# Substitutions in a minibinder against an archaeal exosome protein

The starting design is an 88-residue minibinder that rests its second and third helices against an exosome protein from Archaea.

Target sequence: MGLHSVSWSVNVSALDQMKLIEDSLKWIAGEKSSIEITKDKSFHGAKQYYIEAKNNNKKDSQKSLERLGEEVLREILELGVQTRVDDNKFFHIRLELSELVRGEVSLANEKTVSSTVKGKFKIESYPGDSTIKVISNLIEELIDSAK

Starting design: DDDDDDDDDDDDEEVKILKKIIEKLLGPGAKKQIKRMRKSPNPRAKLIADNFEESVENFIDSVKKGELTLEELENSLKFYMDVMLKDQ

Predicted complex (target, then binder):
Amino acid sequence: MGLHSVSWSVNVSALDQMKLIEDSLKWIAGEKSSIEITKDKSFHGAKQYYIEAKNNNKKDSQKSLERLGEEVLREILELGVQTRVDDNKFFHIRLELSELVRGEVSLANEKTVSSTVKGKFKIESYPGDSTIKVISNLIEELIDSAK
Amino acid sequence: DDDDDDDDDDDDEEVKILKKIIEKLLGPGAKKQIKRMRKSPNPRAKLIADNFEESVENFIDSVKKGELTLEELENSLKFYMDVMLKDQ
């Protein structure tokens, strides 16, 4: 019981570090994740890329959440899980891209000045179960096992 | 002109202007931070730093050719600045 799937995504400009970003997304989403890149143009013609790594494997999705690490998982609990769960059973996380490309995980916040990486976990729950309770229990289990 | 402080052609003046813009956007201490990142115990930070000068030259070329806007250049530099600030 836990997670169906995960996706991690980011919007970037046309930069020569695209490979580094793809590698970072694949690392946190799992080696078997699929990468999709959508090329777009901004209002004034600048190139923009939307990069998304998707993984539909339940175990890999749980590993992706585990990769946040004990400190970040505790921070999520302290900040409140309820604000990160939507009506469609998705749990949302935002990370700092500048840390992720360095191989580090850090939650983005309102003071983040660079691009953020958006994580989206589909919660697996029985009908009638609280999705907030399901994800809270999973995070607590991951923290306990990291000890 | 064979004893000029500048490079040899008109591209040198545009390159000089772009380099000044880049220095302003990066802020003071950027060269020192890049040197420190090259010695970072974090192998990904080292890789980013090792490629930095080439990336800047490529940005300059792309702007000169009209392939990269000044806004895109600024966004690219903000990314490097943020990475430099994180690698302490």

All binding outcomes here derive from scoring predicted structures, not from experiment.

In helix 2 of the binder, Arg44 hydrogen-bonds to target Ser24 and the Val101 backbone, and Ile48 lies against target Leu20. In helix 3, Phe79 meets target Gln17, Leu97 and Val101. Beyond it, binder Lys86 and Asp87 form salt bridges with target Glu96 and Arg102, respectively.

Each step alters the binder and is compared with the reference, the best design up to that point.

## Step 1: Arg44Tyr, Ala45Phe and Glu72Ala

Together, Arg44Tyr, Ala45Phe and Glu72Ala are predicted to be very harmful. The variant cannot be placed reliably on the target. It puts two aromatic rings in helix 2 and removes both Arg44 and Glu72, a helix 3 residue that bonded to the backbone of target Lys47. No single cause can be separated.

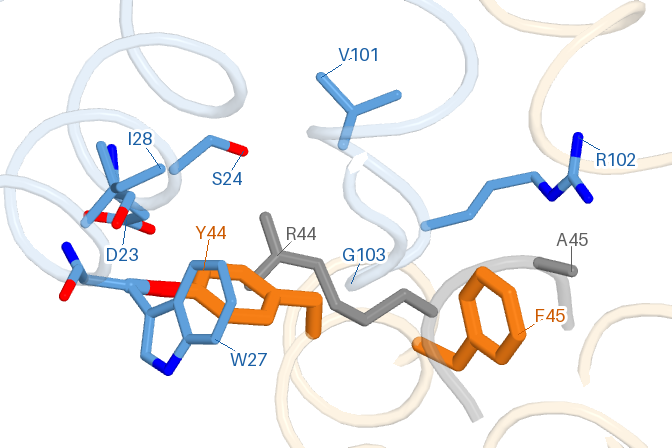
Arg44Tyr and Ala45Phe near target Ser24, Trp27 and Val101, with old side chains gray, new ones orange and target residues blue. These views use one predicted model apiece and draw its polar contacts as dashes; a bond that most other predictions lack is treated as absent in the text.

## Step 2: Arg44Trp and Ser55Arg

With Arg44Trp and Ser55Arg, predicted affinity is far lower. The binding mode is again uncertain. Both helix 2 positions gain bulk where they previously hydrogen-bonded, Arg44 to target Ser24 and Ser55 to target Asp16, so crowding at either is plausible.

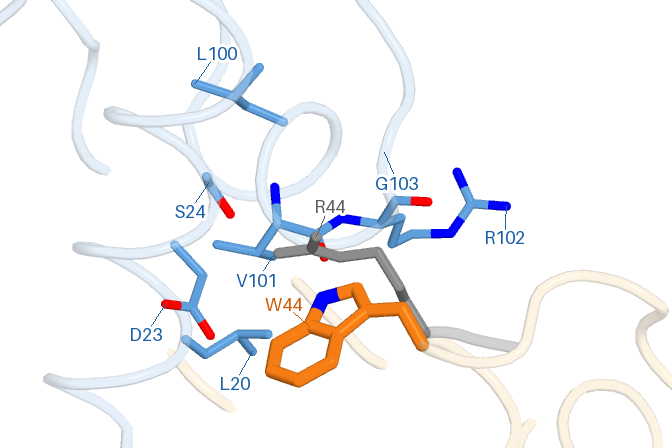
Arg44Trp, overlaid on the earlier design's pose, near target Ser24, Val101 and Arg102.

## Step 3: Arg44Gly

Arg44Gly gives a predicted gain and becomes the reference. The arginine's hydrogen bonds disappear, and glycine only grazes target Trp27. The binder shifts, and its loop residue Asn42 trades a bond to the target Arg102 backbone for bonds to Trp27 and the Gly103 backbone. Removing the side chain probably lets the helix settle into a better position.

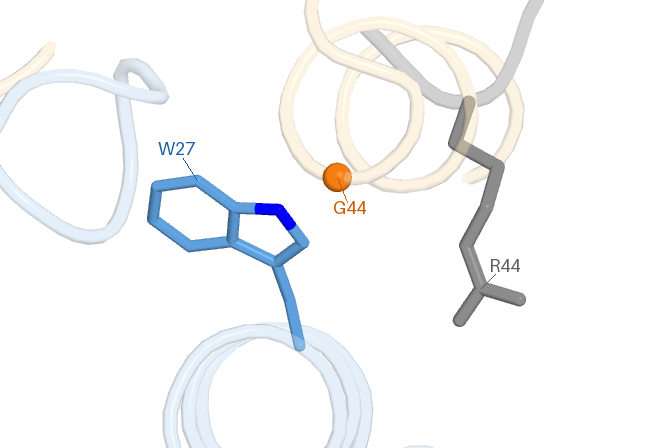
Arg44Gly beside target Trp27, with the old binder overlaid on the new pose.

## Step 4: Ser76Asn

Ser76Asn is computed to be unfavorable. Asparagine keeps this helix 3 position's hydrogen bond to target Gln17 and adds contact with Ala14, but binder Phe79 loses target Leu20. In this setting, the longer side chain may disturb neighboring hydrophobic packing.

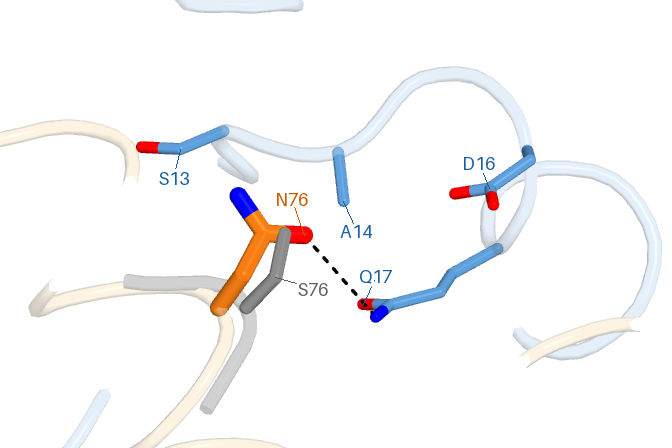
Ser76Asn near target Ala14, Asp16 and Gln17.

## Step 5: Ile48Leu and Asn51Pro

The variant with Ile48Leu and Asn51Pro is superior by the score, and both substitutions are carried forward. In helix 2, Leu48 retains target Ser24 and Val101 and also reaches Asp23, while Pro51 rests against Asp23 in place of a hydrogen bond. Binder Leu47 takes over contact with target Trp27 from Asn42, and Phe79 loses target Ile21. A better fit along the helix may explain the result, though neither substitution is isolated.

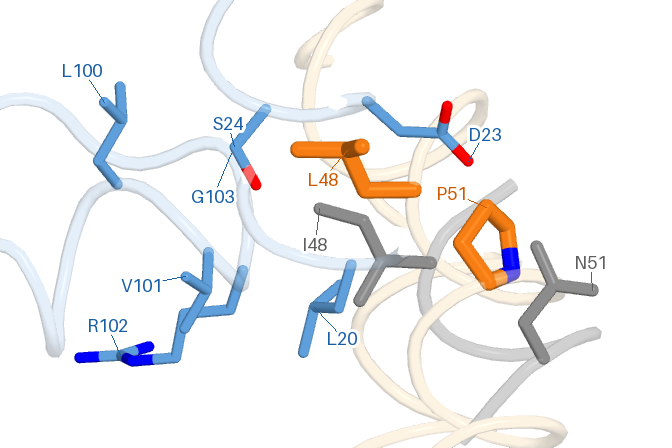
Ile48Leu and Asn51Pro near target Asp23, Ser24 and Val101.

## Step 6: Pro51Trp

Pro51Trp brings a large predicted loss. Proline sat compactly against target Asp23, whereas the tryptophan variant finds no dependable placement. The indole ring is probably too large for the site.

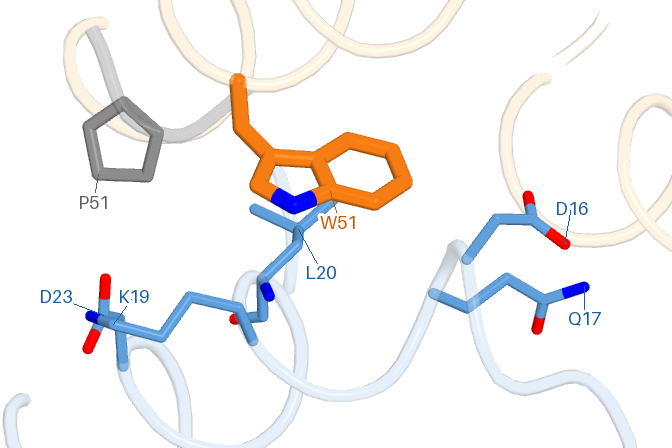
Pro51Trp, overlaid on the earlier design's pose, near target Lys19, Leu20 and Asp23.

## Step 7: Pro51Arg

Pro51Arg is computed to be strongly unfavorable. Arginine forms a salt bridge with target Asp23 and touches Leu20, but it also brings its positive charge close to Lys19. Binder Leu47 loses target Trp27. Repulsion may contribute, although bulk would account for both this result and that of tryptophan.

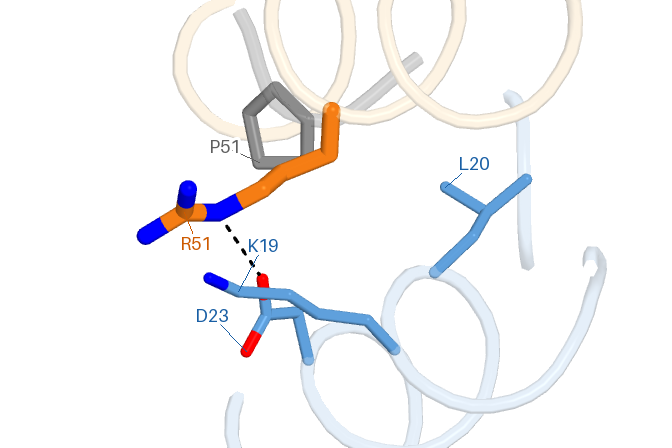
Pro51Arg among target Lys19, Leu20 and Asp23.

## Step 8: Gln33Leu, Ser76Asn and Asp82Ala

Gln33Leu, Ser76Asn and Asp82Ala are predicted to be harmless as a set, and the reference stays. Leu33 in helix 1 makes fuller contact with target Arg102, while binder positions 76 and 80 lose their hydrogen bonds to target Asp16. Position 82 is marginal to the interface before and after. Gains and losses may cancel.

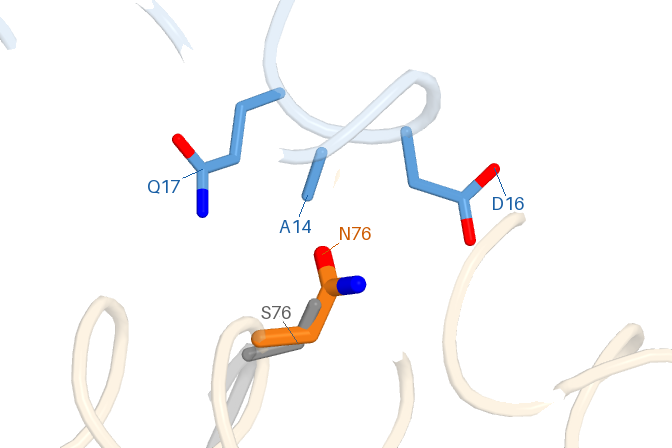
Ser76Asn near target Ala14, Asp16 and Gln17.

## Step 9: Lys16Glu and Asn75Asp

Predicted affinity is essentially unchanged by Lys16Glu and Asn75Asp, which are not kept. Binder position 16, in helix 1, has no stable target contact, and position 75, in helix 3, only skims target Gln17. Their peripheral location probably explains why added negative charge matters little. Binder Tyr80 again loses its bond to target Asp16.

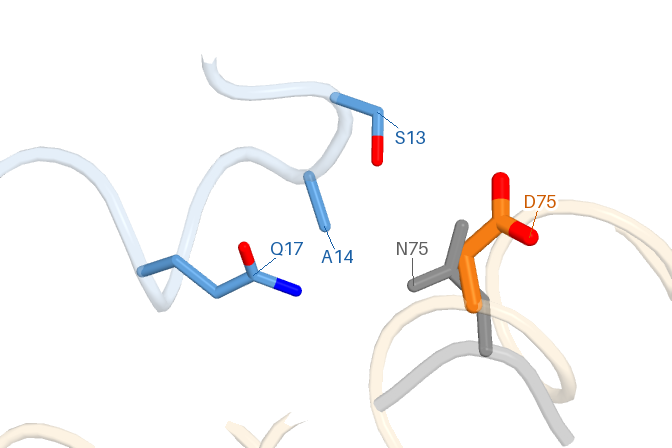
Asn75Asp near target Ser13, Ala14 and Gln17.

## Step 10: Leu48Met and Ser76Asp

Leu48Met with Ser76Asp is about level with the reference and does not replace it. Methionine extends to target Arg102 and Gly103. Asp76 hydrogen-bonds to target Gln17 but sits near the similarly charged Asp16, which loses its bonds to binder positions 55, 76 and 80. Binder Leu47 also leaves target Trp27. The wider reach may offset these losses.

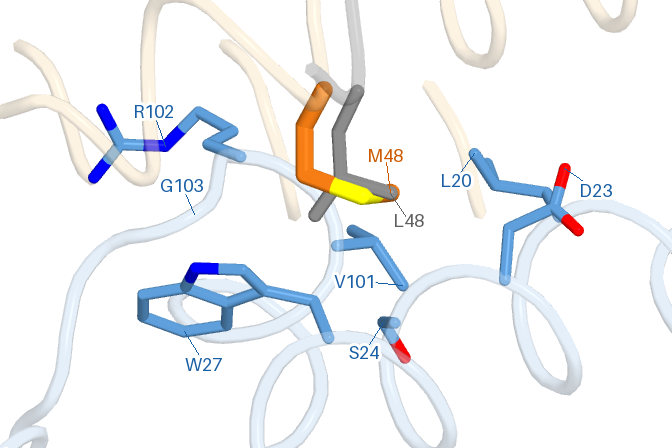
Leu48Met near target Asp23, Ser24, Arg102 and Gly103.

## Step 11: Phe79Met and Lys86Arg

The pair Phe79Met and Lys86Arg is computed to be neutral, so the reference stands. Methionine preserves the ring's contacts with target Gln17, Leu97 and Val101 but misses Leu20. In the terminal loop, Arg86 keeps the salt bridge to target Glu96, adds one to Glu99 and hydrogen-bonds to Ser98. Improved charge pairing may compensate for reduced packing.

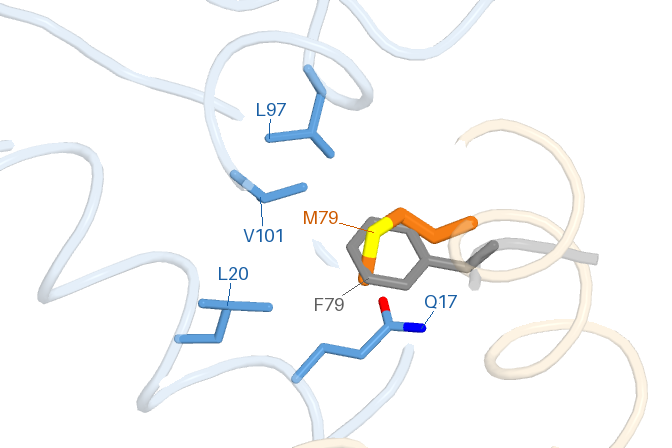
Phe79Met near target Gln17, Leu20, Leu97 and Val101.

## Step 12: Phe59Trp

Phe59Trp is inferior by the score. Either ring at this helix 2 position only brushes target Asp16, so the effect appears indirect. Binder Ser76 and Tyr80 lose their bonds to Asp16, and binder Arg36 approaches the positive charge of target Arg102. Those bonds were also lost in neutral steps, making repulsion a possible contributor.

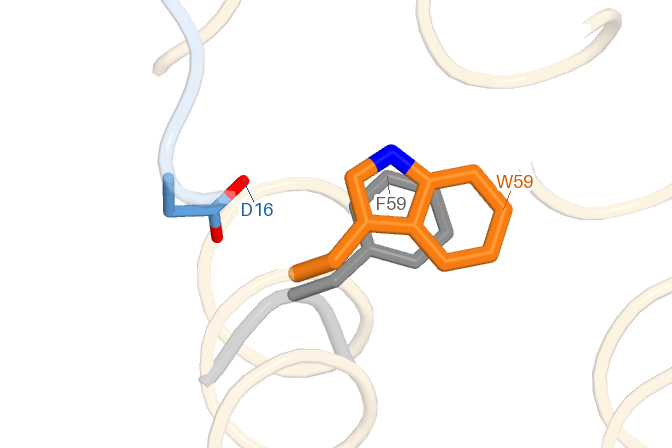
Phe59Trp beside target Asp16.

## Step 13: Val15Leu, Asn42Lys and Phe52Val

Combining Val15Leu, Asn42Lys and Phe52Val is predicted to be helpful, and all three enter the reference. Lys42 replaces a bond to the target Gly103 backbone with a salt bridge to Glu104. Val52 in helix 2 maintains contact with target Leu20 using less bulk, and position 15 in helix 1 stays off the interface. The gain comes despite lost bonds to target Asp16 and the approach of binder Asp87 to target Glu99. The salt bridge is a plausible cause, but it is not tested alone.

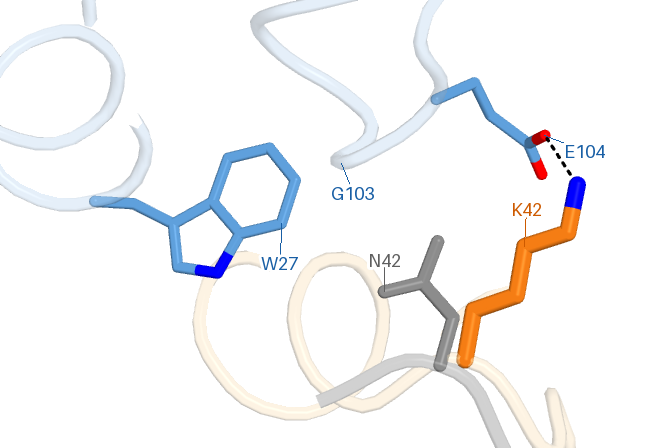
Asn42Lys near target Trp27, Gly103 and Glu104.

## Step 14: Leu48Met and Phe79His

Predicted affinity is lower with Leu48Met and Phe79His. Met48 again reaches target Arg102 and Gly103. The more polar histidine keeps only target Gln17, giving up Leu20, Leu97 and Val101. Since Met48 appeared in a neutral pair earlier, lost hydrophobic packing at position 79 is the likelier cause.

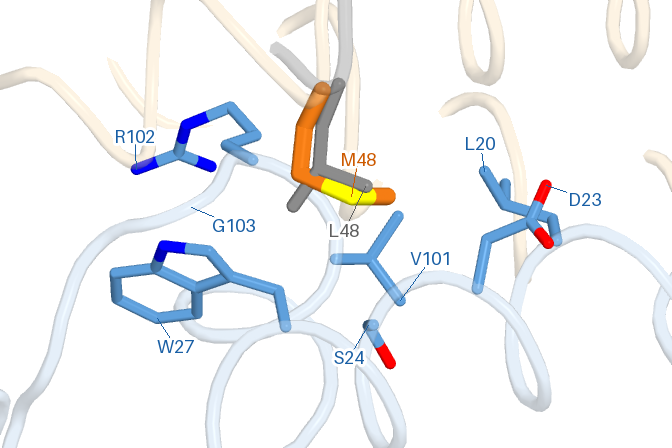
Leu48Met near target Asp23, Ser24, Arg102 and Gly103.

## Step 15: Leu85Ala

A predicted loss follows Leu85Ala. Neither residue makes stable target contact from the end of helix 3, yet the adjacent Lys86 loses its salt bridge to target Glu96. Binder Tyr80 regains target Asp16, and binder Asp87 moves away from target Glu99, without making up the difference. Leucine may help hold the binder's terminus in place.

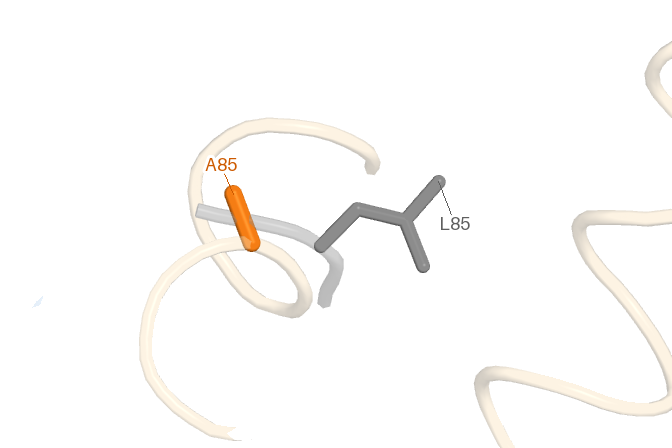
Leu85Ala, with no target residue close enough to be drawn.

## Step 16: Met37Phe, Gly44Lys and Tyr80His

Met37Phe, Gly44Lys and Tyr80His are jointly predicted to be very harmful. The variant's position on the target becomes uncertain. Previously, Met37 in helix 1 lay against target Arg102, Tyr80 skimmed target Asp16 and Gln17, and Gly44 sat at the edge of target Trp27, Arg102 and Gly103. Crowding at position 44 fits the earlier results, but the other substitutions may contribute.

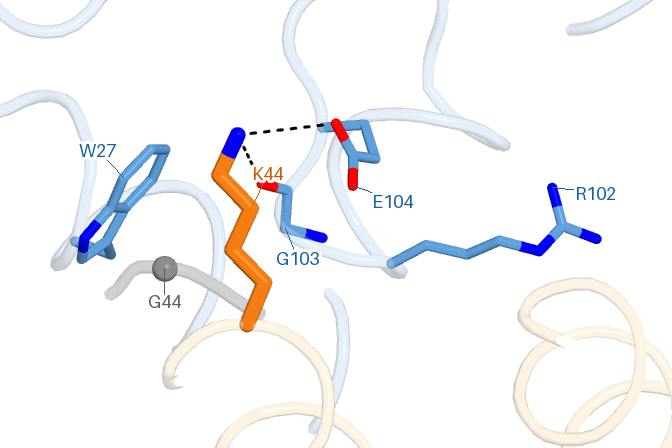
Gly44Lys near target Trp27, Arg102, Gly103 and Glu104.

## Step 17: Gly44Leu and Ser76Ile

The Gly44Leu and Ser76Ile variant is far inferior by the score. Leucine presses against target Gly103, and isoleucine cannot supply serine's hydrogen bond to target Asp16. The binder shifts, with Leu48 gaining target Leu20 as Ser55 loses it. Added bulk at either site could be displacing the helices.

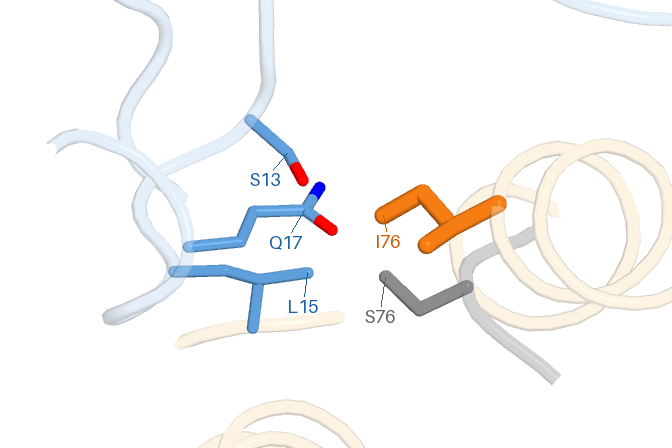
Ser76Ile near target Ser13, Leu15 and Gln17, with the old binder overlaid on the new pose.

## Final design

The best design is the reference from step 13, carrying Val15Leu, Asn42Lys, Arg44Gly, Ile48Leu, Asn51Pro and Phe52Val. Its predicted affinity is far higher than that of the start, and its interface is modelled with confidence.

Final sequence: DDDDDDDDDDDDEELKILKKIIEKLLGPGAKKQIKRMRKSPKPGAKLLADPVEESVENFIDSVKKGELTLEELENSLKFYMDVMLKDQ

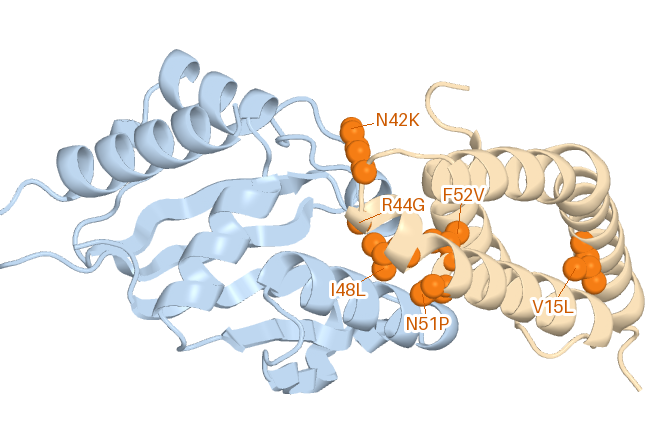
The whole final complex, with the target pale blue, the binder pale orange and side chains that differ from the start as orange spheres.

## What the predictions favor

The predictions favor a hydrophobic center with compact residues around it. Binder Phe79 covers target Leu20, Leu97 and Val101, and methionine there is tolerated alongside Arg86. Binder Val52 and Ser55 share target Leu20, while Leu47 meets Trp27 and Leu48 meets Asp23 and Ser24. Binder Gln33, Met37 and Val83 surround target Arg102.

At the edges, the best design uses positive side chains at binder positions 42 and 86 to pair with target Glu104 and Glu96. It also keeps Leu85, which appears to support the latter pair, and a small polar Ser76 bonded to target Asp16.

Glycine is favored at binder position 44 and a compact residue such as proline at 51. Bulk at these two positions is the main thing to avoid, even when it offers a hydrogen bond or salt bridge. The predictions also argue against tryptophan at 59 and, less directly, a polar residue at 79.